The target is the ribosomal processing cysteine protease Prp from Mycoplasmatota.

Target sequence: MTKATFDYQIPESIRFEIVGHAHFAKKGQDIVCSAISTAVFTTLNLLDNILEKEQYQLNSDEQKGIIQYAIKEPHEIVIKIVDNLYRILAMIAEDYPNNLKLTKKIAQN

Starting antibody Fv, numbered sequentially along each chain: VH: EVQLLESGPGLVKPSQTLSLTCTVSGGSISFSLFSWSWIRQHPGKGLEWIGYISAFGYENYNPSLKSRVAMSVDTSKNQFSLTLSSVTAADTAVYYCARSFFFIGIAGIWGQGTLVTVSS VL: DIQMTQSPSSLSASVGDRVTIACRASQSIFDYLNWYQQKPGKAPKLLIYAADDLQSGVPSRFSGSGSGTDFTLTISSVRPEDFATYFCQQGFVSPPTFGQGTKVDIK

The predicted pose of the binder on its target:
């Protein structure tokens, strides 16, 4: 199971994390992992073209299947791009609820 | 602690313009992850989203009200405002301001509400 | 606009009862569903966002479930302070729209 967490708890920052191995259990699960990876890579490539190096941090561990991304002072288009990733993952999770779990955390008062 | 407070006249005559201001305390109106919404509740009825203004100045209004509504932000006063023109009795409601997370999504913080009555 | 329909419109419960409120969207909103509590004379208060995520400070007896078009708010053991009106709201498509509300009264 892949776990995706989108953390908006800090008012001027976005963090998201994708955790899970490209673990093979069934053919259908391989397809779902590929769909998730494509959505994430598309998003990371867009963000790399838009953000200055000082605005973001990317940590990845291919062996553990971890991607962690943090953005400071996001502009509106960046916020929309990250929410678009969430929307795509939500579509995948609706069809494959056993393969993907989504969590969104918002700023508290 | 972030708090929102609505202010404005409680009585407005038909055909006039309703004007409300929301004052934000304990936090900045300029934070990029928030949008600033107006939501109203008619007597004995449900809630209706009027619109929002983003930290970047983008406006999004309910299509049912779009022709009559305008919103603005005053960053120097940490306030955002609503105007609704050509009011009728159908605009009588409790008006809430809210801090929404994202543009149209989650209204995490609400003001206390102010009743506006449209009457002769 | 996406129409949000709640059921029931009202219910009566005794303290300690399990209460379940349903919300249906006219089209898929995935998990973009929020729940609010409103007590008489007060502003709505966010309880749950993203269908099943509990807002900070909300008691764990509240839970949300569902995705797509069908959603449920559950109070596992209702307390006196839970007698209120509950609203669901979609945040997927502008304009955001609310259900008509479910009033929970003491039996």
């Amino acid at each position: 199971m892949t776990k995706a967490t989108f953390d908006y708890q800090i008012p001027e920052s976005i963090r998201f994390e994708i955790v899970g191995h490209a673990h093979f259990a069934k053919k259908g699960q391989d397809i779902v992992c590929s769909a998730i990876s494509t959505a994430v890579f598309t998003t990371l490539n867009l963000l790399d073209n838009i953000l200055e190096k000082e605005q973001y941090q990317l940590n990845s561990d291919e062996q553990k299947g971890i991607i962690q991304y943090a953005i400071k002072e996001p502009h509106e288009i960046v916020i929309k791009i990250v929410d678009n990733l969430y929307r795509i993952l939500a579509m995948i999770a609706e069809d494959y609820p056993n393969n993907l779990k989504l969590t969104k955390k918002i700023a508290q008062n | 602690e972030v708090q929102l407070l609505e202010s404005g006249p409680g009585l407005v005559k038909p055909s006039q313009t309703l004007s409300l201001t929301c004052t934000v305390s304990g936090g900045s109106i300029s934070f990029s992850l928030f949008s600033w919404s107006w939501i109203r509740q008619h007597p004995g009825k449900g809630l209706e989203w009027i619109g929002y203004i983003s930290a970047f100045g983008y406006e999004n209004y309910n299509p049912s009200l779009k022709s009559r509504v305008a919103m603005s932000v005053d960053t120097s006063k940490n306030q955002f405002s609503l105007t609704l023109s050509s009011v009728t009795a159908a605009d009588t409601a409790v008006y809430y301001c809210a801090r929404s997370f994202f543009f149209i999504g989650i209204a995490g913080i609400w003001g206390q509400g102010t009743l506006v009555t449209v009457s002769s | 606009d996406i129409q949000m329909t709640q059921s029931p419109s009202s219910l009566s419960a005794s303290v300690g009862d399990r209460v379940t409120i349903a919300c249906r969207a006219s089209q898929s909103i995935f998990d973009y569903l929020n729940w609010y509590q409103q007590k008489p004379g007060k502003a709505p208060k966010l309880l749950i966002y993203a269908a099943d995520d509990l807002q900070s400070g909300v008691p764990s007896r509240f839970s949300g479930s569902g995705s797509g078009t069908d959603f449920t708010l559950t109070i596992s053991s209702v307390r006196p302070e839970d007698f209120a009106t509950y609203f669901c709201q979609q945040g997927f498509v502008s304009p955001p729209t609310f259900g008509q509300g479910t009033k929970v009264d003491i039996k």

All structures and binding effects described here are model predictions, and none is an experimental finding.

The first step was VH F103Q, which the model suggested left recognition of the target about the same. Phe103, in CDR-H3, had rested against target Glu76 and Lys80, and the glutamine lay against Asp83, further along the same helix. Neighbouring VH Phe102 picked up target Glu76 and let go of Tyr8. This charged helical face apparently accommodated a neutral polar side chain as readily as a ring. The change was not kept.

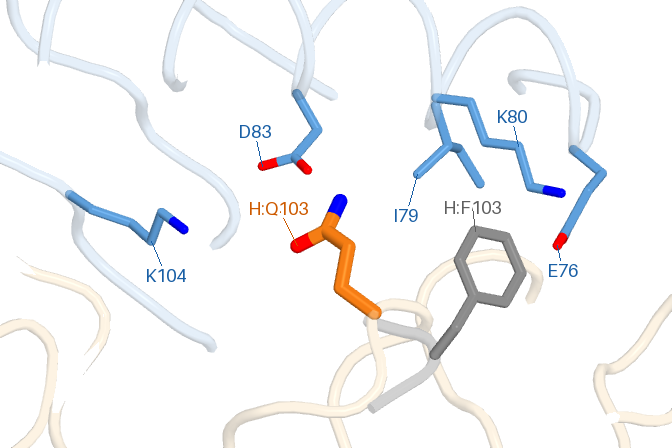
VH F103Q near target Glu76, Lys80 and Asp83, with the old side chain in gray, the new one in orange and target residues in blue. In every panel, a dashed line is a polar contact in that particular model; the text goes by what most predictions agree on, which may be fewer bonds.

Predicted binding with VH L33R + F102I + F103L worsened sharply. Leu33, in CDR-H1, had sat among target Tyr8, Pro11, Ile14 and Ile79, whereas the arginine retained only Pro11. At position 102, isoleucine kept target Ile79 and reached Glu76 but lost Tyr8 and Lys104, and Leu103 shifted to Asp83. A charge in a hydrophobic patch, together with a smaller side chain beside it, would plausibly be costly, though the individual effects could not be separated. The parent sequence stayed as it was.

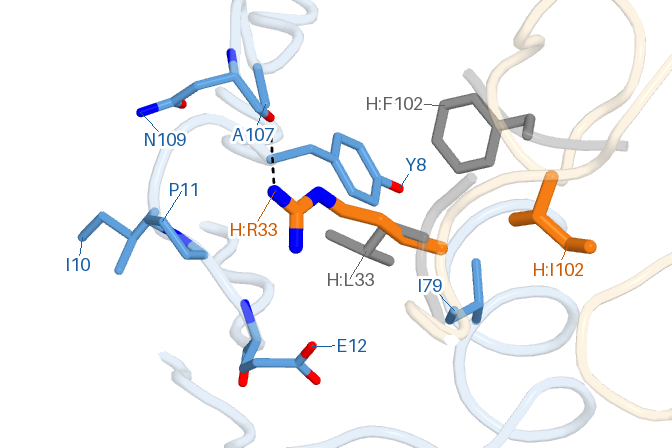
VH L33R and F102I with target residues including Tyr8, Pro11 and Ile79.

Benchmarked against the parent sequence, VH F56D ranked far lower for predicted binding and was dropped. The CDR-H2 phenylalanine had covered target His75, Glu76 and Ile79 at the start of the helix. Aspartate gave up that packing and put its carboxylate close to that of Glu76, so lost nonpolar contact was probably compounded by repulsion.

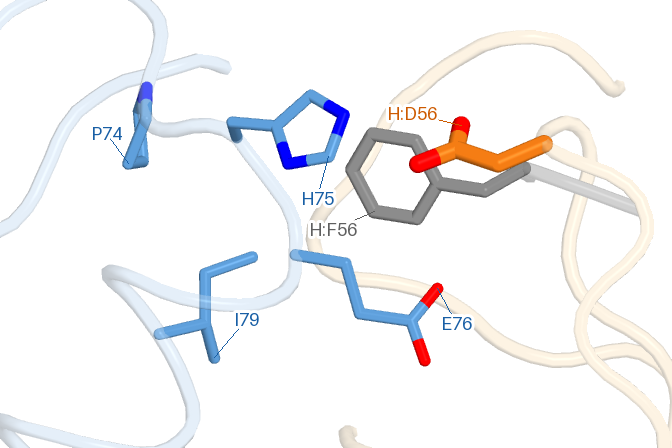
VH F56D beside target Pro74, His75, Glu76 and Ile79.

Against the target, the VL G91S variant was predicted to perform on par with the parent sequence. Glycine at this CDR-L3 position only grazed target Arg87, and serine did no more. There seemed to be room for a small side chain but little for it to do, and the glycine was retained.

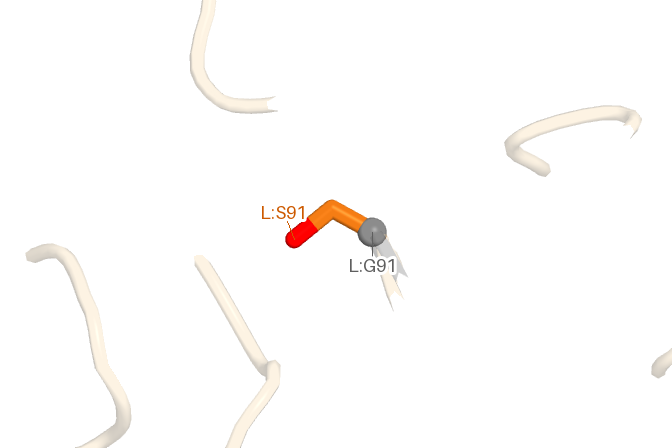
VL G91S, with no target residue near enough to be drawn.

The model suggested that the next step, VH F56H + F103Y + VL Y32L, hindered recognition. VH His56 made no lasting contact where phenylalanine had packed on the helix. VH Tyr103 stayed against target Lys80 and hydrogen-bonded to Asp83, while VL Leu32, in CDR-L1, still packed on Tyr86 and Arg87 but lacked the tyrosine's hydrogen bond to Asp83. Elsewhere, VL Asp52 formed a salt bridge with target Lys101, and the backbone of VL Gly91 bonded to Arg87. These gains evidently did not cover the losses. Weaker packing at VH 56 would fit the aspartate result, but it was not isolated here, and the set was discarded.

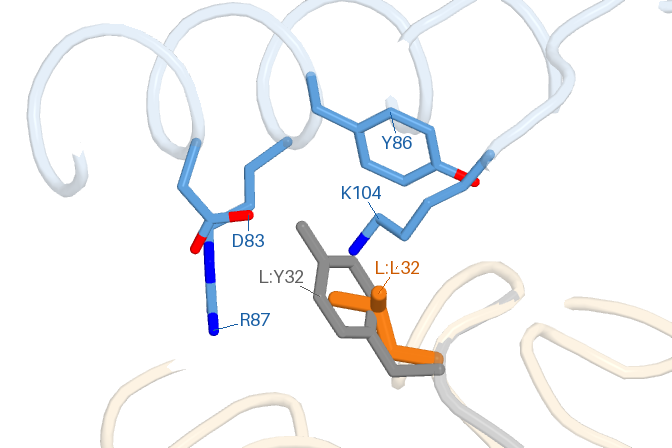
VL Y32L with target Asp83, Tyr86, Arg87 and Lys104.

With VH S30T + R99G + VL D31Q, predicted binding fell steeply, and the model could no longer place the antibody with confidence. In the parent sequence, VH Ser30 had only brushed target Glu12, and VH Arg99 had been similarly marginal at Ala107 and Gln108. VL Asp31 had both packed against and hydrogen-bonded to target Tyr86. Losing that bond may have mattered, or glycine at the base of CDR-H3 may have loosened a loop that carried much of the interface. Without a reliable structure the cause stayed open, and none of these changes was kept.

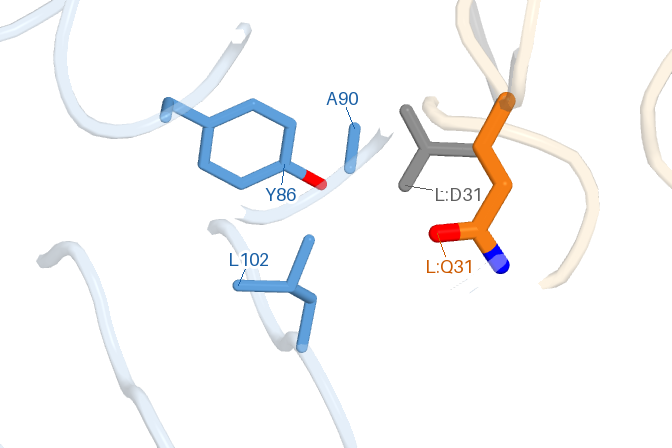
VL D31Q near target Tyr86, Ala90 and Leu102, with the variant overlaid on the earlier design's pose.

Compared with the parent sequence, VL Y49R ranked far lower for predicted binding and gave no trustworthy complex. This framework tyrosine had lain along the target strand at Lys104, Lys105 and Ile106, hydrogen-bonding to the Lys104 backbone. Arginine would replace the flat ring with a flexible positive side chain next to those lysines, which is a likely reason for the drop. Tyrosine stayed.

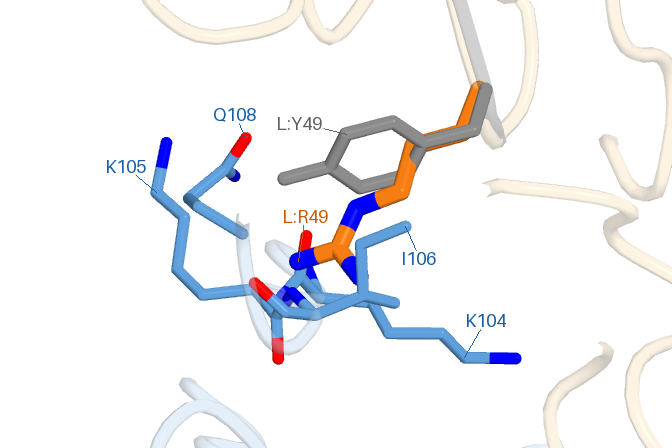
VL Y49R overlaid on the earlier design's pose, beside target Lys104, Lys105, Ile106 and Gln108.

At the same position, VL Y49S was also predicted to perform worse than the parent sequence, though less severely, and was rejected. Serine retained a hydroxyl but held no stable contact with the strand. Read together, the two substitutions suggested that the ring supplied both packing and the reach needed to bond to the backbone, and that a positive charge added a further penalty.

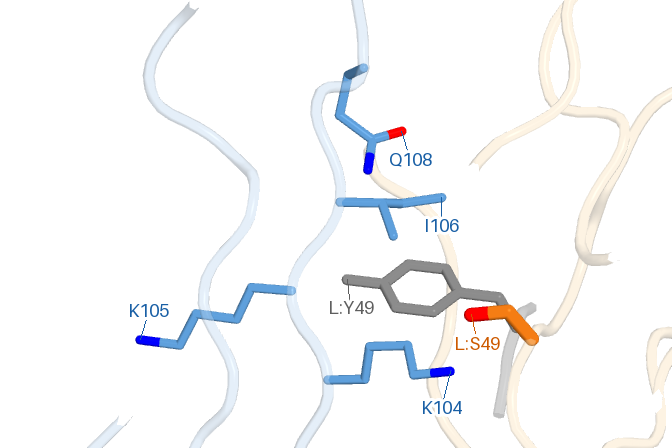
VL Y49S with target Lys104, Lys105, Ile106 and Gln108.

The model suggested that VL D53E enhanced recognition of the target. The CDR-L2 aspartate had hydrogen-bonded to the backbone of target Lys104. Glutamate, longer by a methylene, formed a salt bridge with Lys105, and VL Tyr49 gained a hydrogen bond to the backbone of target Ile106. Since the charge was unchanged, the benefit probably came from the extra reach toward the lysine. This variant became the parent sequence.

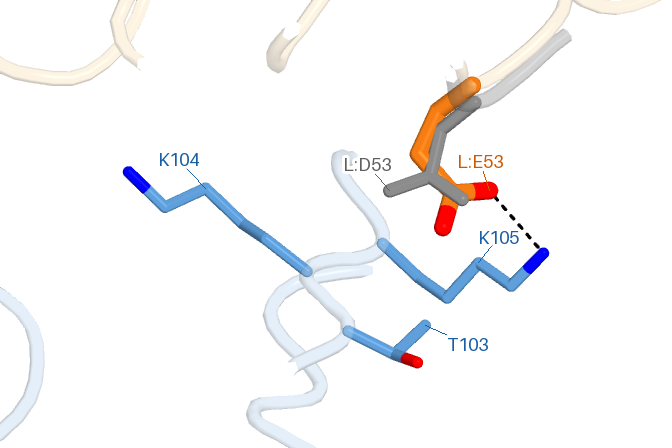
VL D53E next to target Thr103, Lys104 and Lys105.

Predicted binding with VL Y32W worsened. Tryptophan preserved the packing on target Tyr86 and Arg87 and extended it to Ala90, but the hydrogen bond to Asp83 disappeared, as it had with leucine. More nonpolar surface apparently did not make up for a lost polar interaction in these charged surroundings. The change was not carried forward.

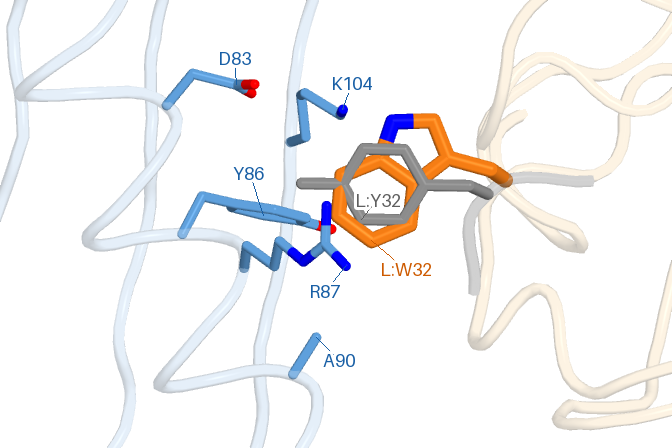
VL Y32W among target Asp83, Tyr86, Arg87, Ala90 and Lys104.

Set against the parent sequence, VH F103R ranked far lower for predicted binding and was dropped. Phe103 had by then been packing on target Glu76, Ile79 and Lys80, and the arginine variant could not be positioned reliably. Nearby Glu76 and Asp83 might have seemed good partners for it, but Lys80 lay in the same patch. Given that glutamine had been tolerated, the positive charge or greater length was a likelier problem than loss of the ring.

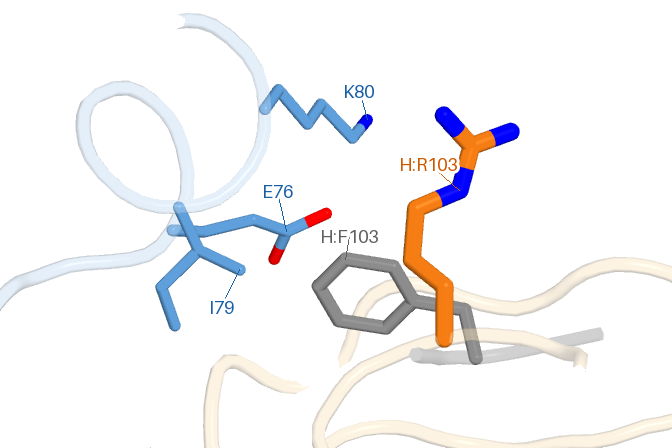
VH F103R superimposed on the earlier design's pose, with target Glu76, Ile79 and Lys80.

Against the target, the VH Y58T variant was predicted to outperform the parent sequence. The CDR-H2 tyrosine had simply leaned on target Glu76, whereas threonine hydrogen-bonded to it. VH Phe56 also regained its contact with target Ile79. A short hydroxyl side chain seemed a better partner for the carboxylate, and removing the bulk may have let the neighbouring ring settle. The change joined VL D53E in the parent sequence.

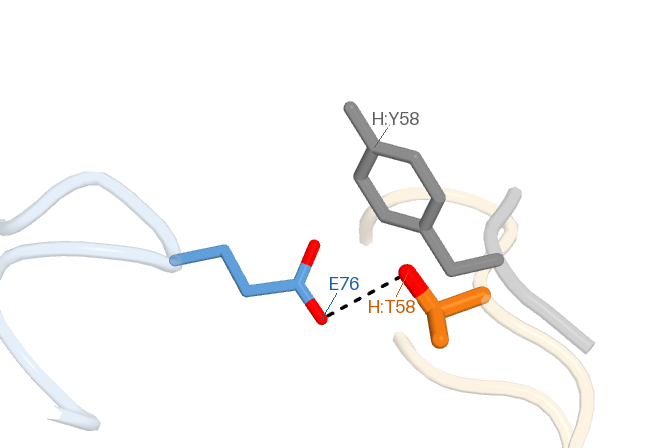
VH Y58T and target Glu76.

According to the model, VH F102L + VL Q55Y + F92Y severely hindered recognition, leaving no dependable binding geometry. VH Phe102 had been packing against target Tyr8, Ile79 and Asp83. VL Phe92, in CDR-L3, had lain on target Arg87 and bonded to it through its own backbone, while VL Gln55, in CDR-L2, had only skimmed Ile106 and Gln108. The two phenylalanines had more contact to lose, but this step alone could not show which change was responsible. The parent sequence was retained.

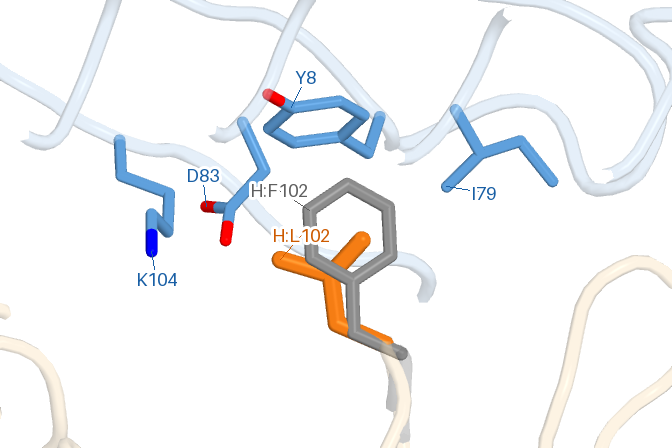
VH F102L placed on the earlier design's pose, with target Tyr8, Ile79, Asp83 and Lys104.

With VL Q55Y alone, predicted binding again worsened sharply, and the complex was again uncertain. This change was therefore sufficient for a drop like the preceding one, leaving the effects of VH F102L and VL F92Y unknown. The glutamine's faint contacts did not explain such sensitivity. A bulky ring may have crowded the target's C-terminal stretch or disturbed the adjacent packing between VH and VL. Glutamine was kept.

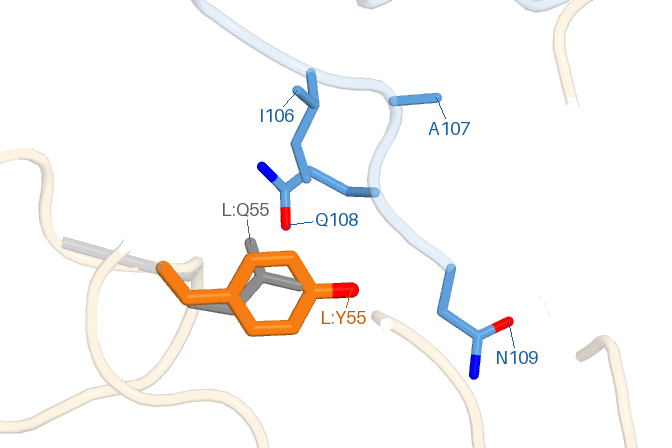
VL Q55Y laid over the earlier design's pose, near target Ile106, Ala107, Gln108 and Asn109.

Benchmarked against the parent sequence, VH S32R + S54N + VL Y32E ranked higher for predicted binding. In CDR-H1, VH Ser32 had hydrogen-bonded to target Glu12. Arginine formed a salt bridge and a backbone hydrogen bond with that residue and packed across Glu12, Glu73 and Pro74. In CDR-H2, VH Asn54 hydrogen-bonded to target Glu76, which serine had scarcely reached. VL Glu32 gave up the tyrosine's packing and its bond to target Asp83, now an uncomfortably close like charge, but gained a salt bridge with Lys104.

Better charge matching was a plausible explanation overall. Unlike leucine or tryptophan, VL Glu32 replaced the lost polar interaction with another, although it could also have been a cost that the VH changes outweighed. All three were carried into the parent sequence, with no credit assignable to any one.

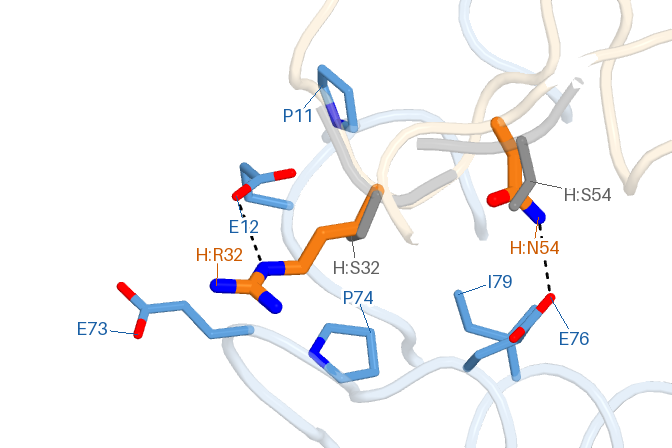
VH S32R and S54N with target residues including Glu12, Glu73, Pro74 and Glu76.

The VL A50L variant was predicted to perform worse against the target than the parent sequence. The CDR-L2 alanine had made only slight contact with target Tyr86. Leucine packed on Lys104, and VL Glu32 switched its salt bridge from that lysine to Arg87. New hydrogen bonds linked VH Arg32 to the target Pro74 backbone and the VL Gly91 backbone to Arg87, but VH Val2 and Ile109 both lost hold of target Asn109. The larger side chain seemed to rearrange a working interface more than add to it, and alanine was retained.

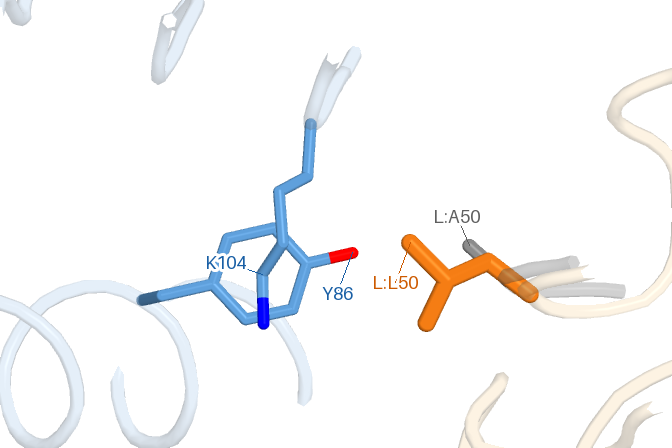
VL A50L with target Tyr86 and Lys104.

The best design overall carried VH S32R + S54N + Y58T and VL Y32E + D53E. It ranked far above the starting antibody for predicted binding, and its interface was modelled with confidence.

Final sequence: VH: EVQLLESGPGLVKPSQTLSLTCTVSGGSISFRLFSWSWIRQHPGKGLEWIGYINAFGTENYNPSLKSRVAMSVDTSKNQFSLTLSSVTAADTAVYYCARSFFFIGIAGIWGQGTLVTVSS VL: DIQMTQSPSSLSASVGDRVTIACRASQSIFDELNWYQQKPGKAPKLLIYAADELQSGVPSRFSGSGSGTDFTLTISSVRPEDFATYFCQQGFVSPPTFGQGTKVDIK

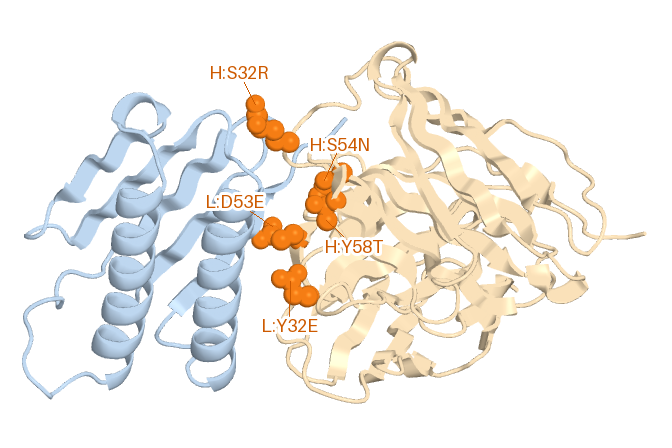
The final complex, with the target in pale blue, the antibody in pale orange and side chains differing from the start as orange spheres.

The predictions favored a hydrophobic centre on this target, with VH Leu33, Phe101 and Phe102 around target Tyr8 and the nearby Ile79 or Ile106, and VH Phe56 covering His75, Glu76 and Ile79. On the light chain, they favored keeping VL Tyr49 along the target's Lys105 and Ile106. VL Phe30, Asp31 and Phe92 held the helix from target Tyr86 to Glu94 in the final model, though none was tested alone.

Around that centre, the predictions favored polar side chains of matching charge and length: glutamate at VL 53 for target Lys105, and a short hydrogen-bond donor at VH 58 for Glu76. Arginine at VH 32 for target Glu12, asparagine at VH 54 for Glu76 and glutamate at VL 32 for Lys104 were supported only as a group. Glutamine at VH 103 and serine at VL 91 were tolerated. The predictions argued against an acid at VH 56, arginine near the target's lysines at VL 49 or VH 103, a small replacement for VL Tyr49, and extra bulk at VL 32, 50 or 55.